How does an antibody grip a surface where greasy side chains sit beside charged ones? This site on the thioredoxin domain of human endoplasmic reticulum resident protein 27 mixes prolines, a tryptophan and aliphatic residues with acidic groups that are costly to strip of water. All structures and outcomes here are computed rather than measured, so read every effect on binding as a prediction.

Target: EPTWLTDVPAAMEFIAATEVAVIGFFQDLEIPAVPILHSMVQKFPGVSFGISTDSEVLTHYNITGNTICLFRLVDNEQLNLEDEDIESIDATKLSRFIEINSLHMVTEYNPVTV

Starting antibody Fv: VH: QVQLQESGPGLVKPSETLSLTCTVSGFSVSSYFLHWVRQAPGKGLEWLGVIYSNDNTIYNTPFTSRLTISVDTSKNQFSLKLSSVTAADTAVYYCARFRSSEPQHWGQGTLVTVSS VL: EIVLTQSPDFQSVTPKEKVTITCRASQSVSSRLHWYQQKPDQSPKLLIKHATTLESGIPSRFSGSGSGTDFTLTINSLEAEDAATYYCQQDTQYPMTFGQGTKLEIK

The two are predicted to dock like this:
Amino acid sequence: EPTWLTDVPAAMEFIAATEVAVIGFFQDLEIPAVPILHSMVQKFPGVSFGISTDSEVLTHYNITGNTICLFRLVDNEQLNLEDEDIESIDATKLSRFIEINSLHMVTEYNPVTV
Amino acid sequence: QVQLQESGPGLVKPSETLSLTCTVSGFSVSSYFLHWVRQAPGKGLEWLGVIYSNDNTIYNTPFTSRLTISVDTSKNQFSLKLSSVTAADTAVYYCARFRSSEPQHWGQGTLVTVSS
Amino acid sequence: EIVLTQSPDFQSVTPKEKVTITCRASQSVSSRLHWYQQKPDQSPKLLIKHATTLESGIPSRFSGSGSGTDFTLTINSLEAEDAATYYCQQDTQYPMTFGQGTKLEIK
Repeated sequence: EPTWLTDVPAAMEFIAATEVAVIGFFQDLEIPAVPILHSMVQKFPGVSFGISTDSEVLTHYNITGNTICLFRLVDNEQLNLEDEDIESIDATKLSRFIEINSLHMVTEYNPVTV
Repeated sequence: QVQLQESGPGLVKPSETLSLTCTVSGFSVSSYFLHWVRQAPGKGLEWLGVIYSNDNTIYNTPFTSRLTISVDTSKNQFSLKLSSVTAADTAVYYCARFRSSEPQHWGQGTLVTVSS
Repeated sequence: EIVLTQSPDFQSVTPKEKVTITCRASQSVSSRLHWYQQKPDQSPKLLIKHATTLESGIPSRFSGSGSGTDFTLTINSLEAEDAATYYCQQDTQYPMTFGQGTKLEIK
């Protein structure tokens, strides 16, 4: 299961503790992206998955809608899937987003990555 | 008009599988998160799990090995199967739709008794 | 999982009195705390969503307050029809959880 991030210090610690963190910042649990994100956990054992619906966490990260963010430690990059991407999300799209942008895919010598 | 209605056997023997169906009208089972909640006699409410399409289920932790929730879009129904039941599984079972931007809808509930 | 603890478990109340029921969460649920009423042999009925928002069709004598971990449901002038069991519920994370319930009876 993803880690539930209930306050800002927990979210900051979660992001800082891993090479790649993928966090869903959602206004509600009843959006298709939530179970889709759950399904990714076993698919990417090297990625740390989090979820937050906490209003203070969302405000801290300037989230006004539904967003999935990928955080990379190696270059301190943040990559987002927002609103339209979340509304049309499926397992294939989310898997590709993670593969392309993860540490495994983010080698400086791989021209297909970032 | 949105309606949900539970159906299934009211009596199940220990160690067997409890099987319930929720028939819905006024909306498509494929478009909503659909929940099962139960309540043992004289006890509180217990959330069992949720489904959004057949590939997307989340179960309450104690039930992950015994519980299956599935949807049948052709019949506009979703179902619950709970294997290896004991007397502790005796409860009223509710199906429900919770979406926060819309009114909640609950089935009337169906009592399932686990007894030899 | 988030445990919701209600207080009191049971209360015998007089019509027209103000009644308060509390719900304490084991960790922050922000404002994602909801209140339900359940009468015997009926399904639960949502009263208040997101801690403070009164659901359509619910009498204004019901109100909710709180955020984070401590929440209160208030019935300002109890009516006989308010005899029921009340539950708090959180949906910040799965599993969704309910409080153990507070039963109100009329004296």

Numbering is sequential along each chain. Antibody residues are labelled heavy or light, and unlabelled residues belong to the target. Each mutant is made from the current lead, initially the starting Fv.

Q: Heavy Tyr52 rests on Pro32, heavy Arg99 hydrogen-bonds through its backbone to Glu30, light Gln93 lies against Trp4, and heavy Val29 has no stable contact. How should heavy V29K, Y52F and R99E with light Q93L rank?

A: Far below the current lead in predicted binding. The mutant cannot be placed reliably on the target, so no contacts explain the drop and no single swap can be blamed.

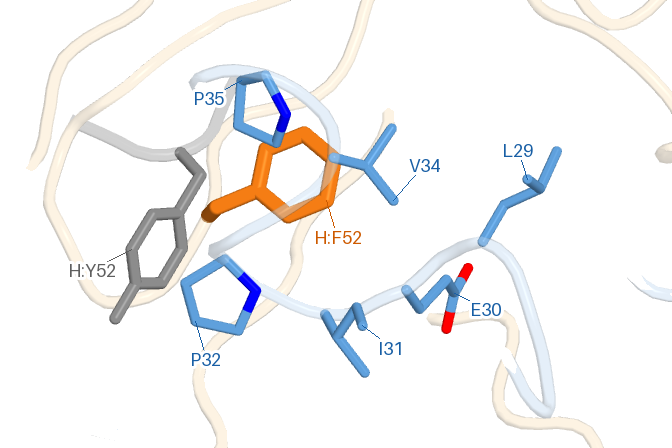
Heavy Y52F is shown near target Ile31, Pro32 and Pro35, with the old side chain gray, the new one orange and target residues blue. In every panel, a dashed line is a polar contact in that particular model; the description keeps to bonds found in a majority of the models.

Q: Light Arg32, in CDR-L1, forms a salt bridge with Asp28 and hydrogen-bonds to the Gln27 backbone. What verdict would you give light R32N?

A: Neutral; predicted binding is flat. Asparagine gives up both interactions and only grazes Thr53. Light Asp91 also ceases to sit near Asp28, so reduced repulsion may offset the losses.

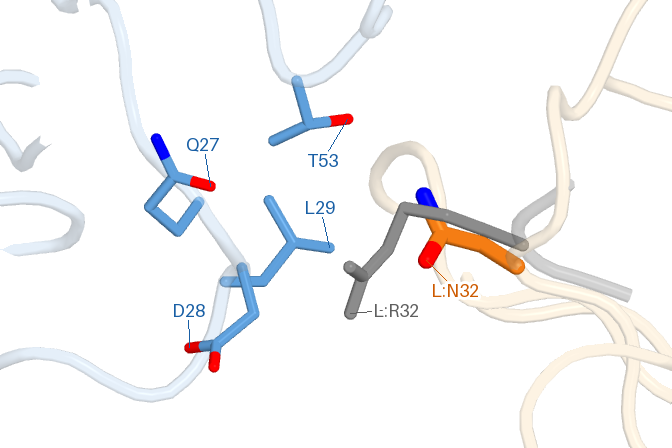
Light R32N is shown with target Gln27, Asp28 and Thr53.

Q: Heavy Asn56 touches Pro35 and light Gln93 touches Trp4, while heavy Ser53 and heavy Gln104 lack steady partners. Following heavy S53N, N56Y and Q104Y with light Q93I, how does the antibody compare?

A: It is predicted to bind worse. The tyrosine adds Val34 and His38, and the isoleucine adds Thr6, but heavy Phe33 and heavy Tyr52 both leave Pro32. The new packing may displace something more useful.

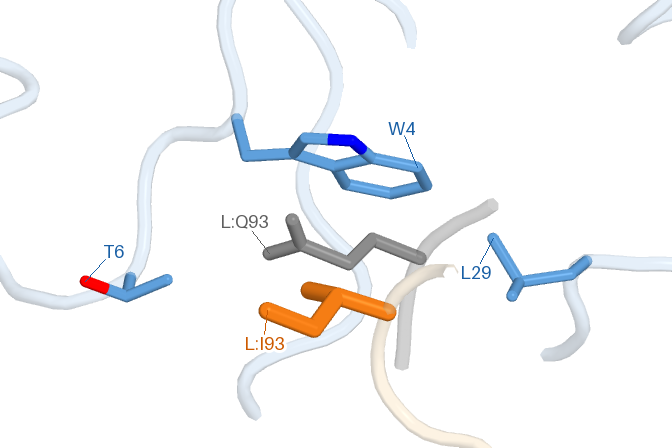
Light Q93I is shown with target Trp4, Thr6 and Leu29.

Q: Light Ser30, in CDR-L1, hydrogen-bonds to Ser55. Where should light S30Y rank?

A: Below the current lead in modelled binding. Tyrosine lies against Asp54 and hydrogen-bonds to it instead, suggesting that a bulky ring there is poor compensation for the Ser55 bond.

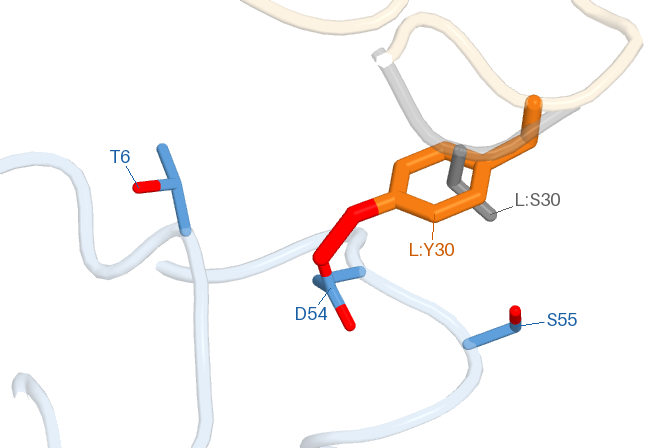
Light S30Y appears beside target Asp54 and Ser55.

Q: Light Gln93, in CDR-L3, leans on Trp4. What is your verdict on light Q93V?

A: Probably unfavourable; predicted binding seems to fall. Valine still meets Trp4, but neighbouring light Tyr94 loses its hydrogen bond to the Leu29 backbone. Branching close to the main chain may nudge the loop.

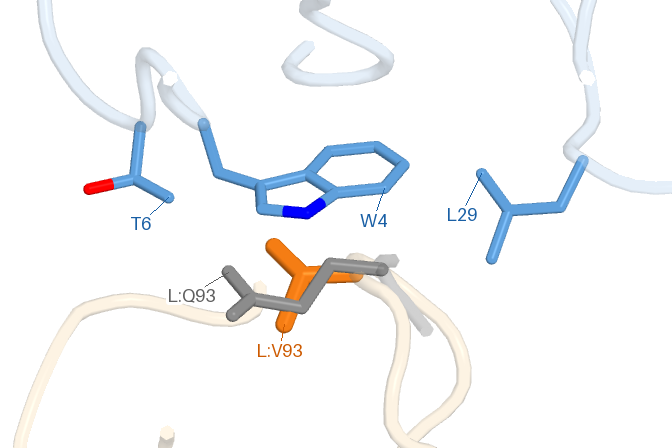
Light Q93V appears with target Trp4, Thr6 and Leu29.

Q: Light Tyr94 nestles against Trp4, Leu29 and Val34 and bonds to the Leu29 backbone. Heavy Tyr52 meets Pro32, heavy Arg99 bonds to Glu30, and heavy Ser100 brushes Asp28. How does the antibody fare after heavy Y52F, R99E and S100G with light Y94L?

A: It is expected to bind worse. Leucine loses Val34 and the Leu29 bond, phenylalanine shifts to Ile31, Val34 and Pro35, and glycine grazes Glu30. Glutamate keeps the backbone bond but brings negative charge near Glu30. Repulsion and lost packing could both contribute.

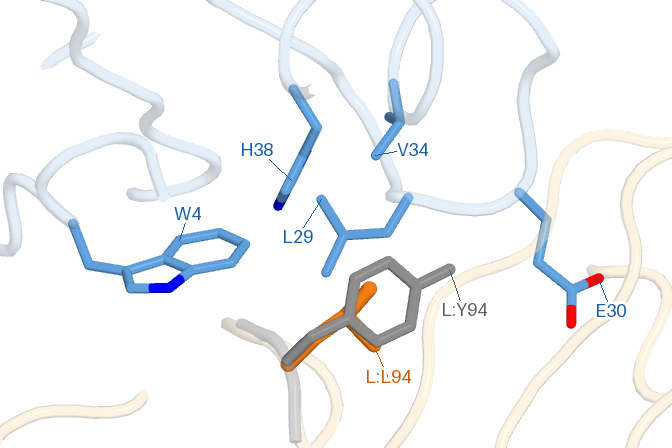
Light Y94L is shown among target Trp4, Leu29 and Val34.

Q: Light Met96, in CDR-L3, only skims Leu29 and Glu30. How should light M96Y rank?

A: Below the current lead in predicted binding. Tyrosine gains a hydrogen bond to Glu30, but light Tyr94 loses Val34 and its Leu29 bond, and heavy Ile58 leaves Pro35. Accommodating the ring may unsettle these contacts in this background.

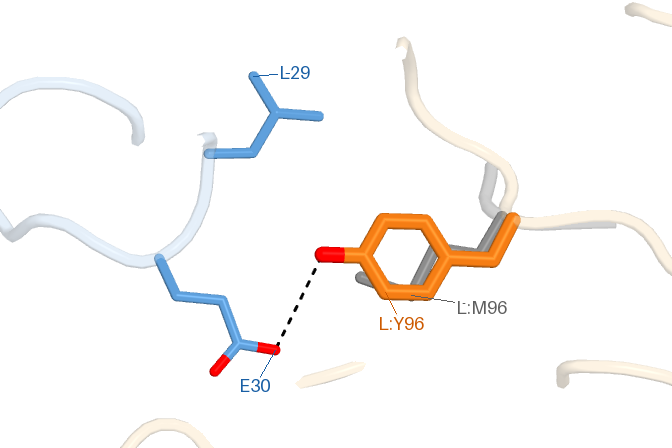
Light M96Y is shown beside target Leu29 and Glu30.

Q: Light Arg32 pairs with Asp28 and bonds to the Gln27 backbone. What verdict would you give light R32K?

A: Favourable; predicted binding goes up, and this mutant becomes the current lead. Lysine keeps the Gln27 bond and settles against Thr53, while the salt bridge and the close approach of light Asp91 to Asp28 both disappear. It may ease repulsion as asparagine does while retaining more contact.

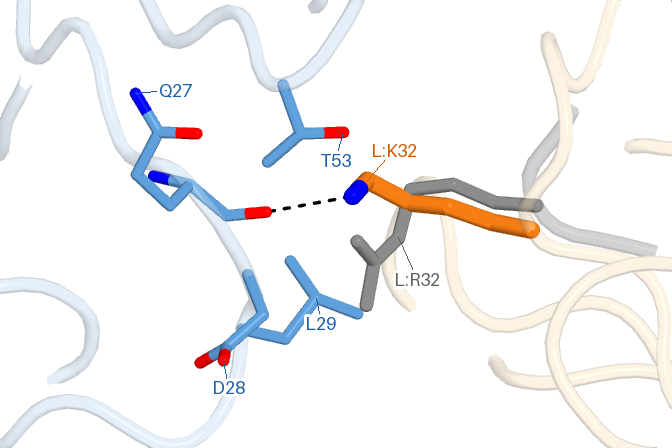
Light R32K is shown with target Gln27, Asp28 and Thr53.

Q: Heavy Arg99 and light Thr92 make backbone hydrogen bonds to Glu30 and Thr53, respectively. Heavy Phe98 grazes Glu30, and heavy Asn54 has no lasting contact. Following heavy N54D, F98L and R99S with light T92S, how does the antibody compare?

A: It is predicted to bind better, and all four swaps join the current lead. Light Ser92 keeps the Thr53 bond, heavy Leu98 and heavy Ser99 only brush Glu30, and heavy Asp54 finds no partner. These contacts do not explain the gain.

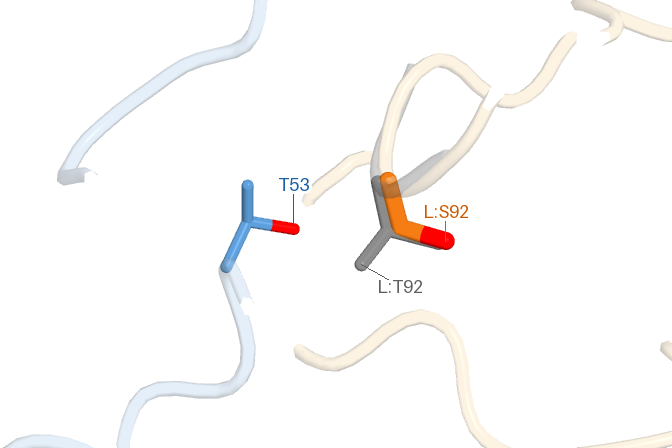
Light T92S appears beside target Thr53.

Q: Heavy Ser53, in CDR-H2, makes no sustained target contact. Where should heavy S53G rank?

A: Level with the current lead in computed binding, so it is not kept. Glycine also stays clear of the target, which probably explains the indifference.

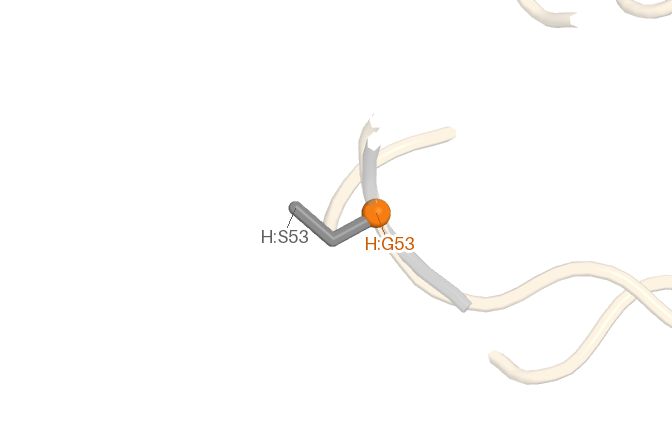
Heavy S53G is shown with no target residue close enough to draw.

Q: Heavy Asn56 meets Pro35 and light Gln93 meets Trp4, while heavy Glu102 and light Thr52 lack stable contacts. How would you judge heavy N56Y and E102G with light T52N and Q93M?

A: Neutral; expected binding is flat, and the current lead stands. Methionine retains Trp4, and the glycine and asparagine remain unengaged. Tyrosine covers Pro35 and His38 as heavy Ile58 loses both, possibly an even trade.

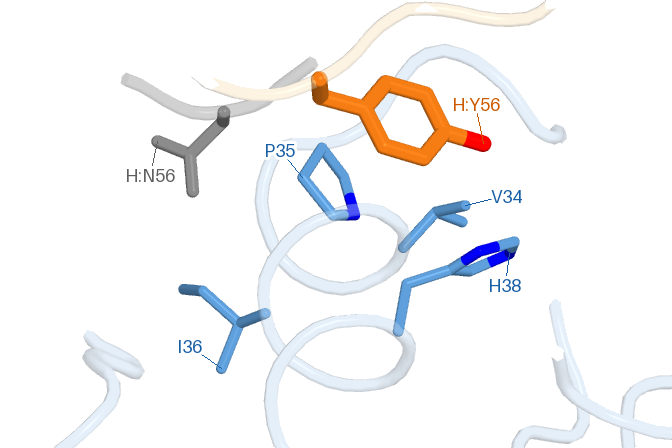
Heavy N56Y is shown with target Val34, Pro35 and His38.

Q: Light Ser92, in CDR-L3, bonds through its backbone to Thr53. How does the antibody compare after light S92R?

A: It is predicted to bind worse. Arginine preserves that bond and reaches Thr6, but light Ser30 loses a hydrogen bond to Asp54 and light Asp91 again approaches Asp28. The long side chain may disturb its neighbours.

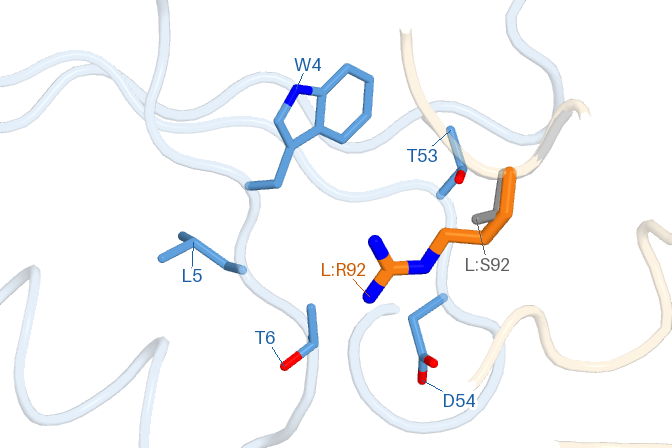
Light S92R appears with target Thr6, Thr53 and Asp54.

Q: Heavy Ile58, in CDR-H2, sits against the helical residues Pro35 and His38. How should heavy I58L rank?

A: Level with the current lead in predicted binding, so isoleucine stays. Leucine touches the same pair, suggesting that either hydrophobic shape serves.

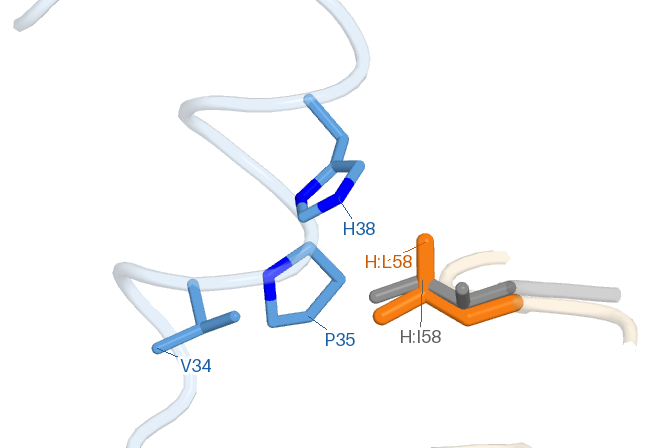
Heavy I58L is shown with target Val34, Pro35 and His38.

Q: Light Ser30 hydrogen-bonds to Asp54 and Ser55, light Lys32 to Gln27, and light Ser92 to Thr53, while light Tyr94 engages Trp4, Leu29 and Val34. What verdict would you give light S30H, K32R, S92N and Y94L?

A: Strongly unfavourable; predicted binding drops steeply. Histidine contacts Asp54 and Glu56 but loses Ser55, arginine trades Thr53 for Asp28, and asparagine adds bonds to Thr53 and Asp54. Leucine gives up Val34 and the hydrogen bonds to Trp4 and Leu29. The new polar contacts apparently cannot cover the combined losses.

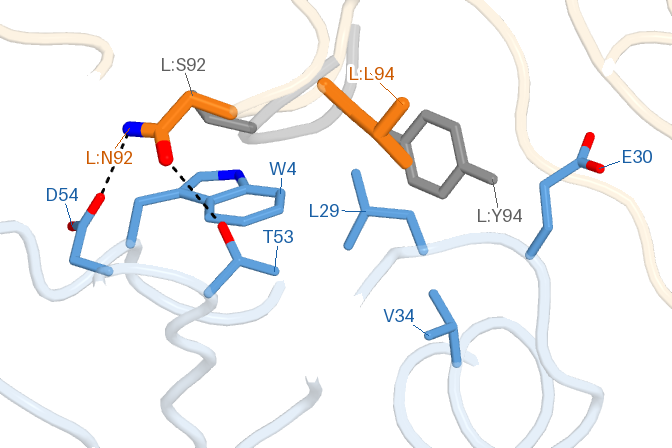
Light Y94L and S92N are shown with target Trp4, Leu29, Val34, Thr53 and Asp54.

Q: Light Met96 still only brushes Leu29 and Glu30. Following light M96Y on the current lead, how does the antibody compare?

A: It is predicted to bind comparably, and methionine stays. This time tyrosine merely skims the same pair and light Tyr94 keeps its contacts. The cost of this swap seems to depend on the surrounding sequence.

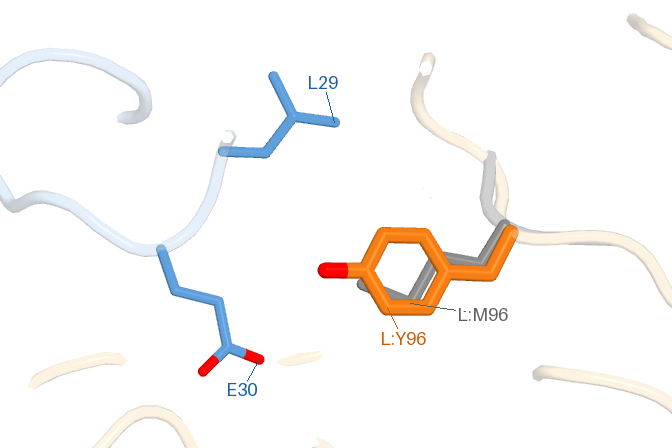
Light M96Y appears with target Leu29 and Glu30.

Q: Heavy Tyr52, in CDR-H2, rests on Pro32. Where should heavy Y52F alone rank?

A: Level with the current lead in modelled binding, and it is not adopted. Phenylalanine also rests on Pro32, so the ring probably matters more than the hydroxyl.

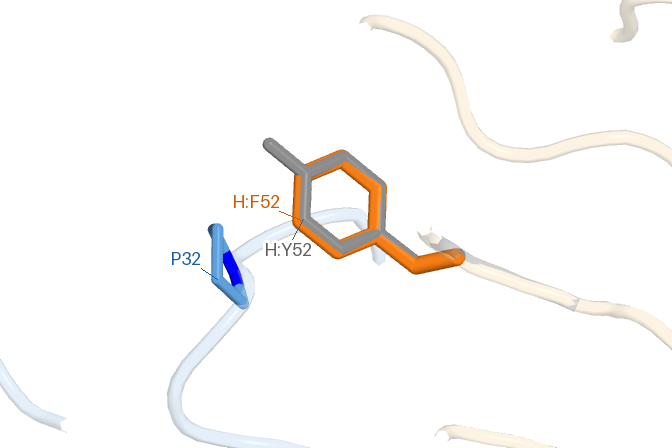
Heavy Y52F is shown beside target Pro32.

Q: Light Tyr94 touches Trp4, Leu29 and Val34, with hydrogen bonds to the first two. What is your verdict on light Y94L alone?

A: Unfavourable; predicted binding goes down. Leucine keeps the Trp4 interactions and still touches Leu29, but loses Val34 and the bond to the Leu29 backbone. Tyrosine's reach and hydroxyl likely suit a nonpolar patch with an exposed backbone group.

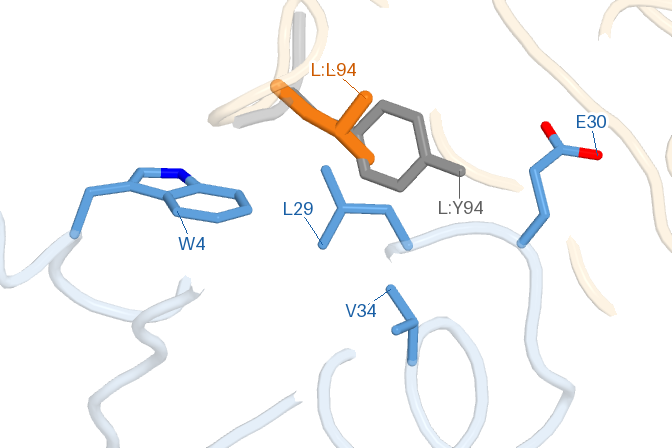
Light Y94L appears among target Trp4, Leu29 and Val34.

Q: Light Ser30 hydrogen-bonds to Asp54 and the Ser55 backbone. How does the antibody compare after light S30E?

A: It is predicted to bind slightly better and becomes the current lead. Glutamate lies along both residues and bonds to the backbone and side chain of Ser55. Light Lys32 switches its hydrogen bond from Gln27 to the Thr53 backbone. The extra hold on Ser55 may just outweigh repulsion from Asp54.

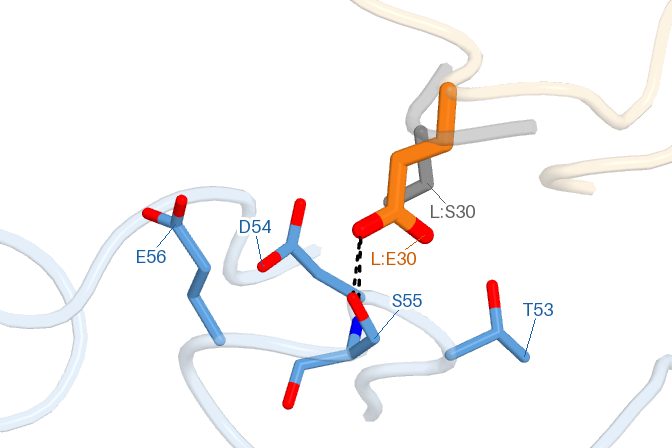
Light S30E is shown with target Thr53, Asp54 and Ser55.

Q: Heavy Phe33, in CDR-H1, covers target Glu30, Ile31, Pro32 and Pro35. Light Glu30 holds Ser55, light Asp91 grazes Leu29, and light Tyr94 spans Trp4, Leu29 and Val34. How should heavy F33R with light E30M, D91M and Y94W rank?

A: Far below the current lead in predicted binding. Arginine forms a salt bridge with target Glu30 but abandons Ile31 and both prolines, and heavy His35 loses its bond to that glutamate. Light Met30 touches Thr53 through Ser55 without hydrogen bonds, light Met91 makes only glancing contact, and tryptophan retains packing only against Leu29. One salt bridge probably cannot repay so many losses.

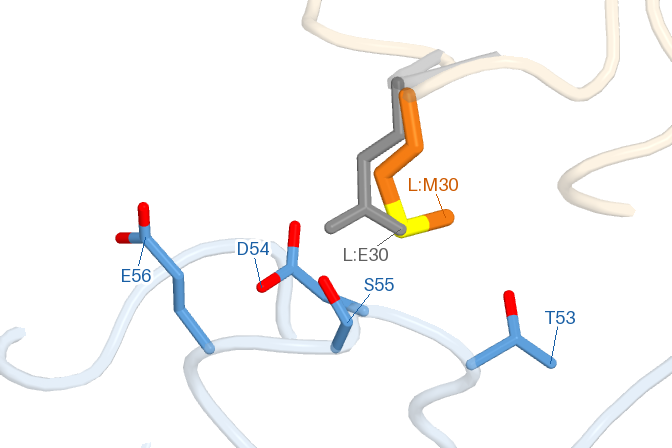
Light E30M is shown with target Thr53, Asp54 and Ser55.

The best design overall carries heavy N54D, F98L and R99S with light S30E, R32K and T92S. It is predicted to bind far better than the start, with a confidently modelled interface.

Its sequence: VH: QVQLQESGPGLVKPSETLSLTCTVSGFSVSSYFLHWVRQAPGKGLEWLGVIYSDDNTIYNTPFTSRLTISVDTSKNQFSLKLSSVTAADTAVYYCARLSSSEPQHWGQGTLVTVSS VL: EIVLTQSPDFQSVTPKEKVTITCRASQSVESKLHWYQQKPDQSPKLLIKHATTLESGIPSRFSGSGSGTDFTLTINSLEAEDAATYYCQQDSQYPMTFGQGTKLEIK

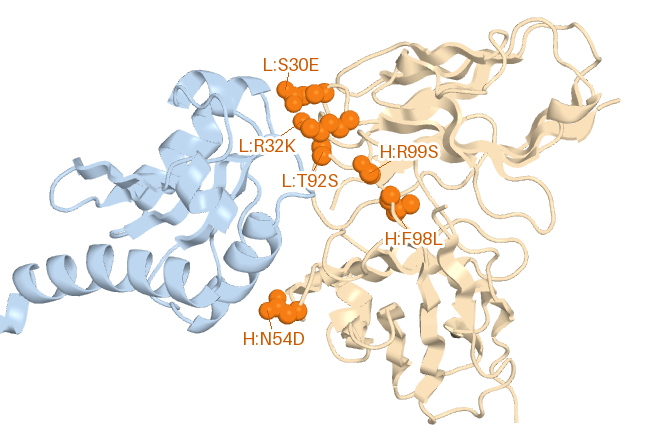
The whole complex shows the target in pale blue and the antibody in pale orange, with side chains that differ from the start as orange spheres.

The predictions favour aromatic rings over this target's nonpolar patch: heavy Phe33 across Ile31 and the prolines, tyrosine or phenylalanine at heavy 52 on Pro32, and light Tyr94 against Trp4, Leu29 and Val34. Isoleucine or leucine at heavy 58 covers Pro35 and His38, light Gln93 lies on Trp4, and heavy His35 gives target Glu30 a hydrogen-bond partner.

Along Thr53 to Ser55, they favour lysine at light 32, a small residue at light 92, and a side chain at light 30 that bonds to Ser55, with glutamate slightly ahead of serine. The three heavy swaps and light T92S are supported only as a group.

They disfavour leucine at light 94, tyrosine at light 30, arginine at light 92 and probably valine at light 93, while tyrosine at light 96 is neutral at best. Although the site is acidic, added positive charge is no shortcut, and new contacts tend to bring no predicted gain when they displace existing packing or hydrogen bonds.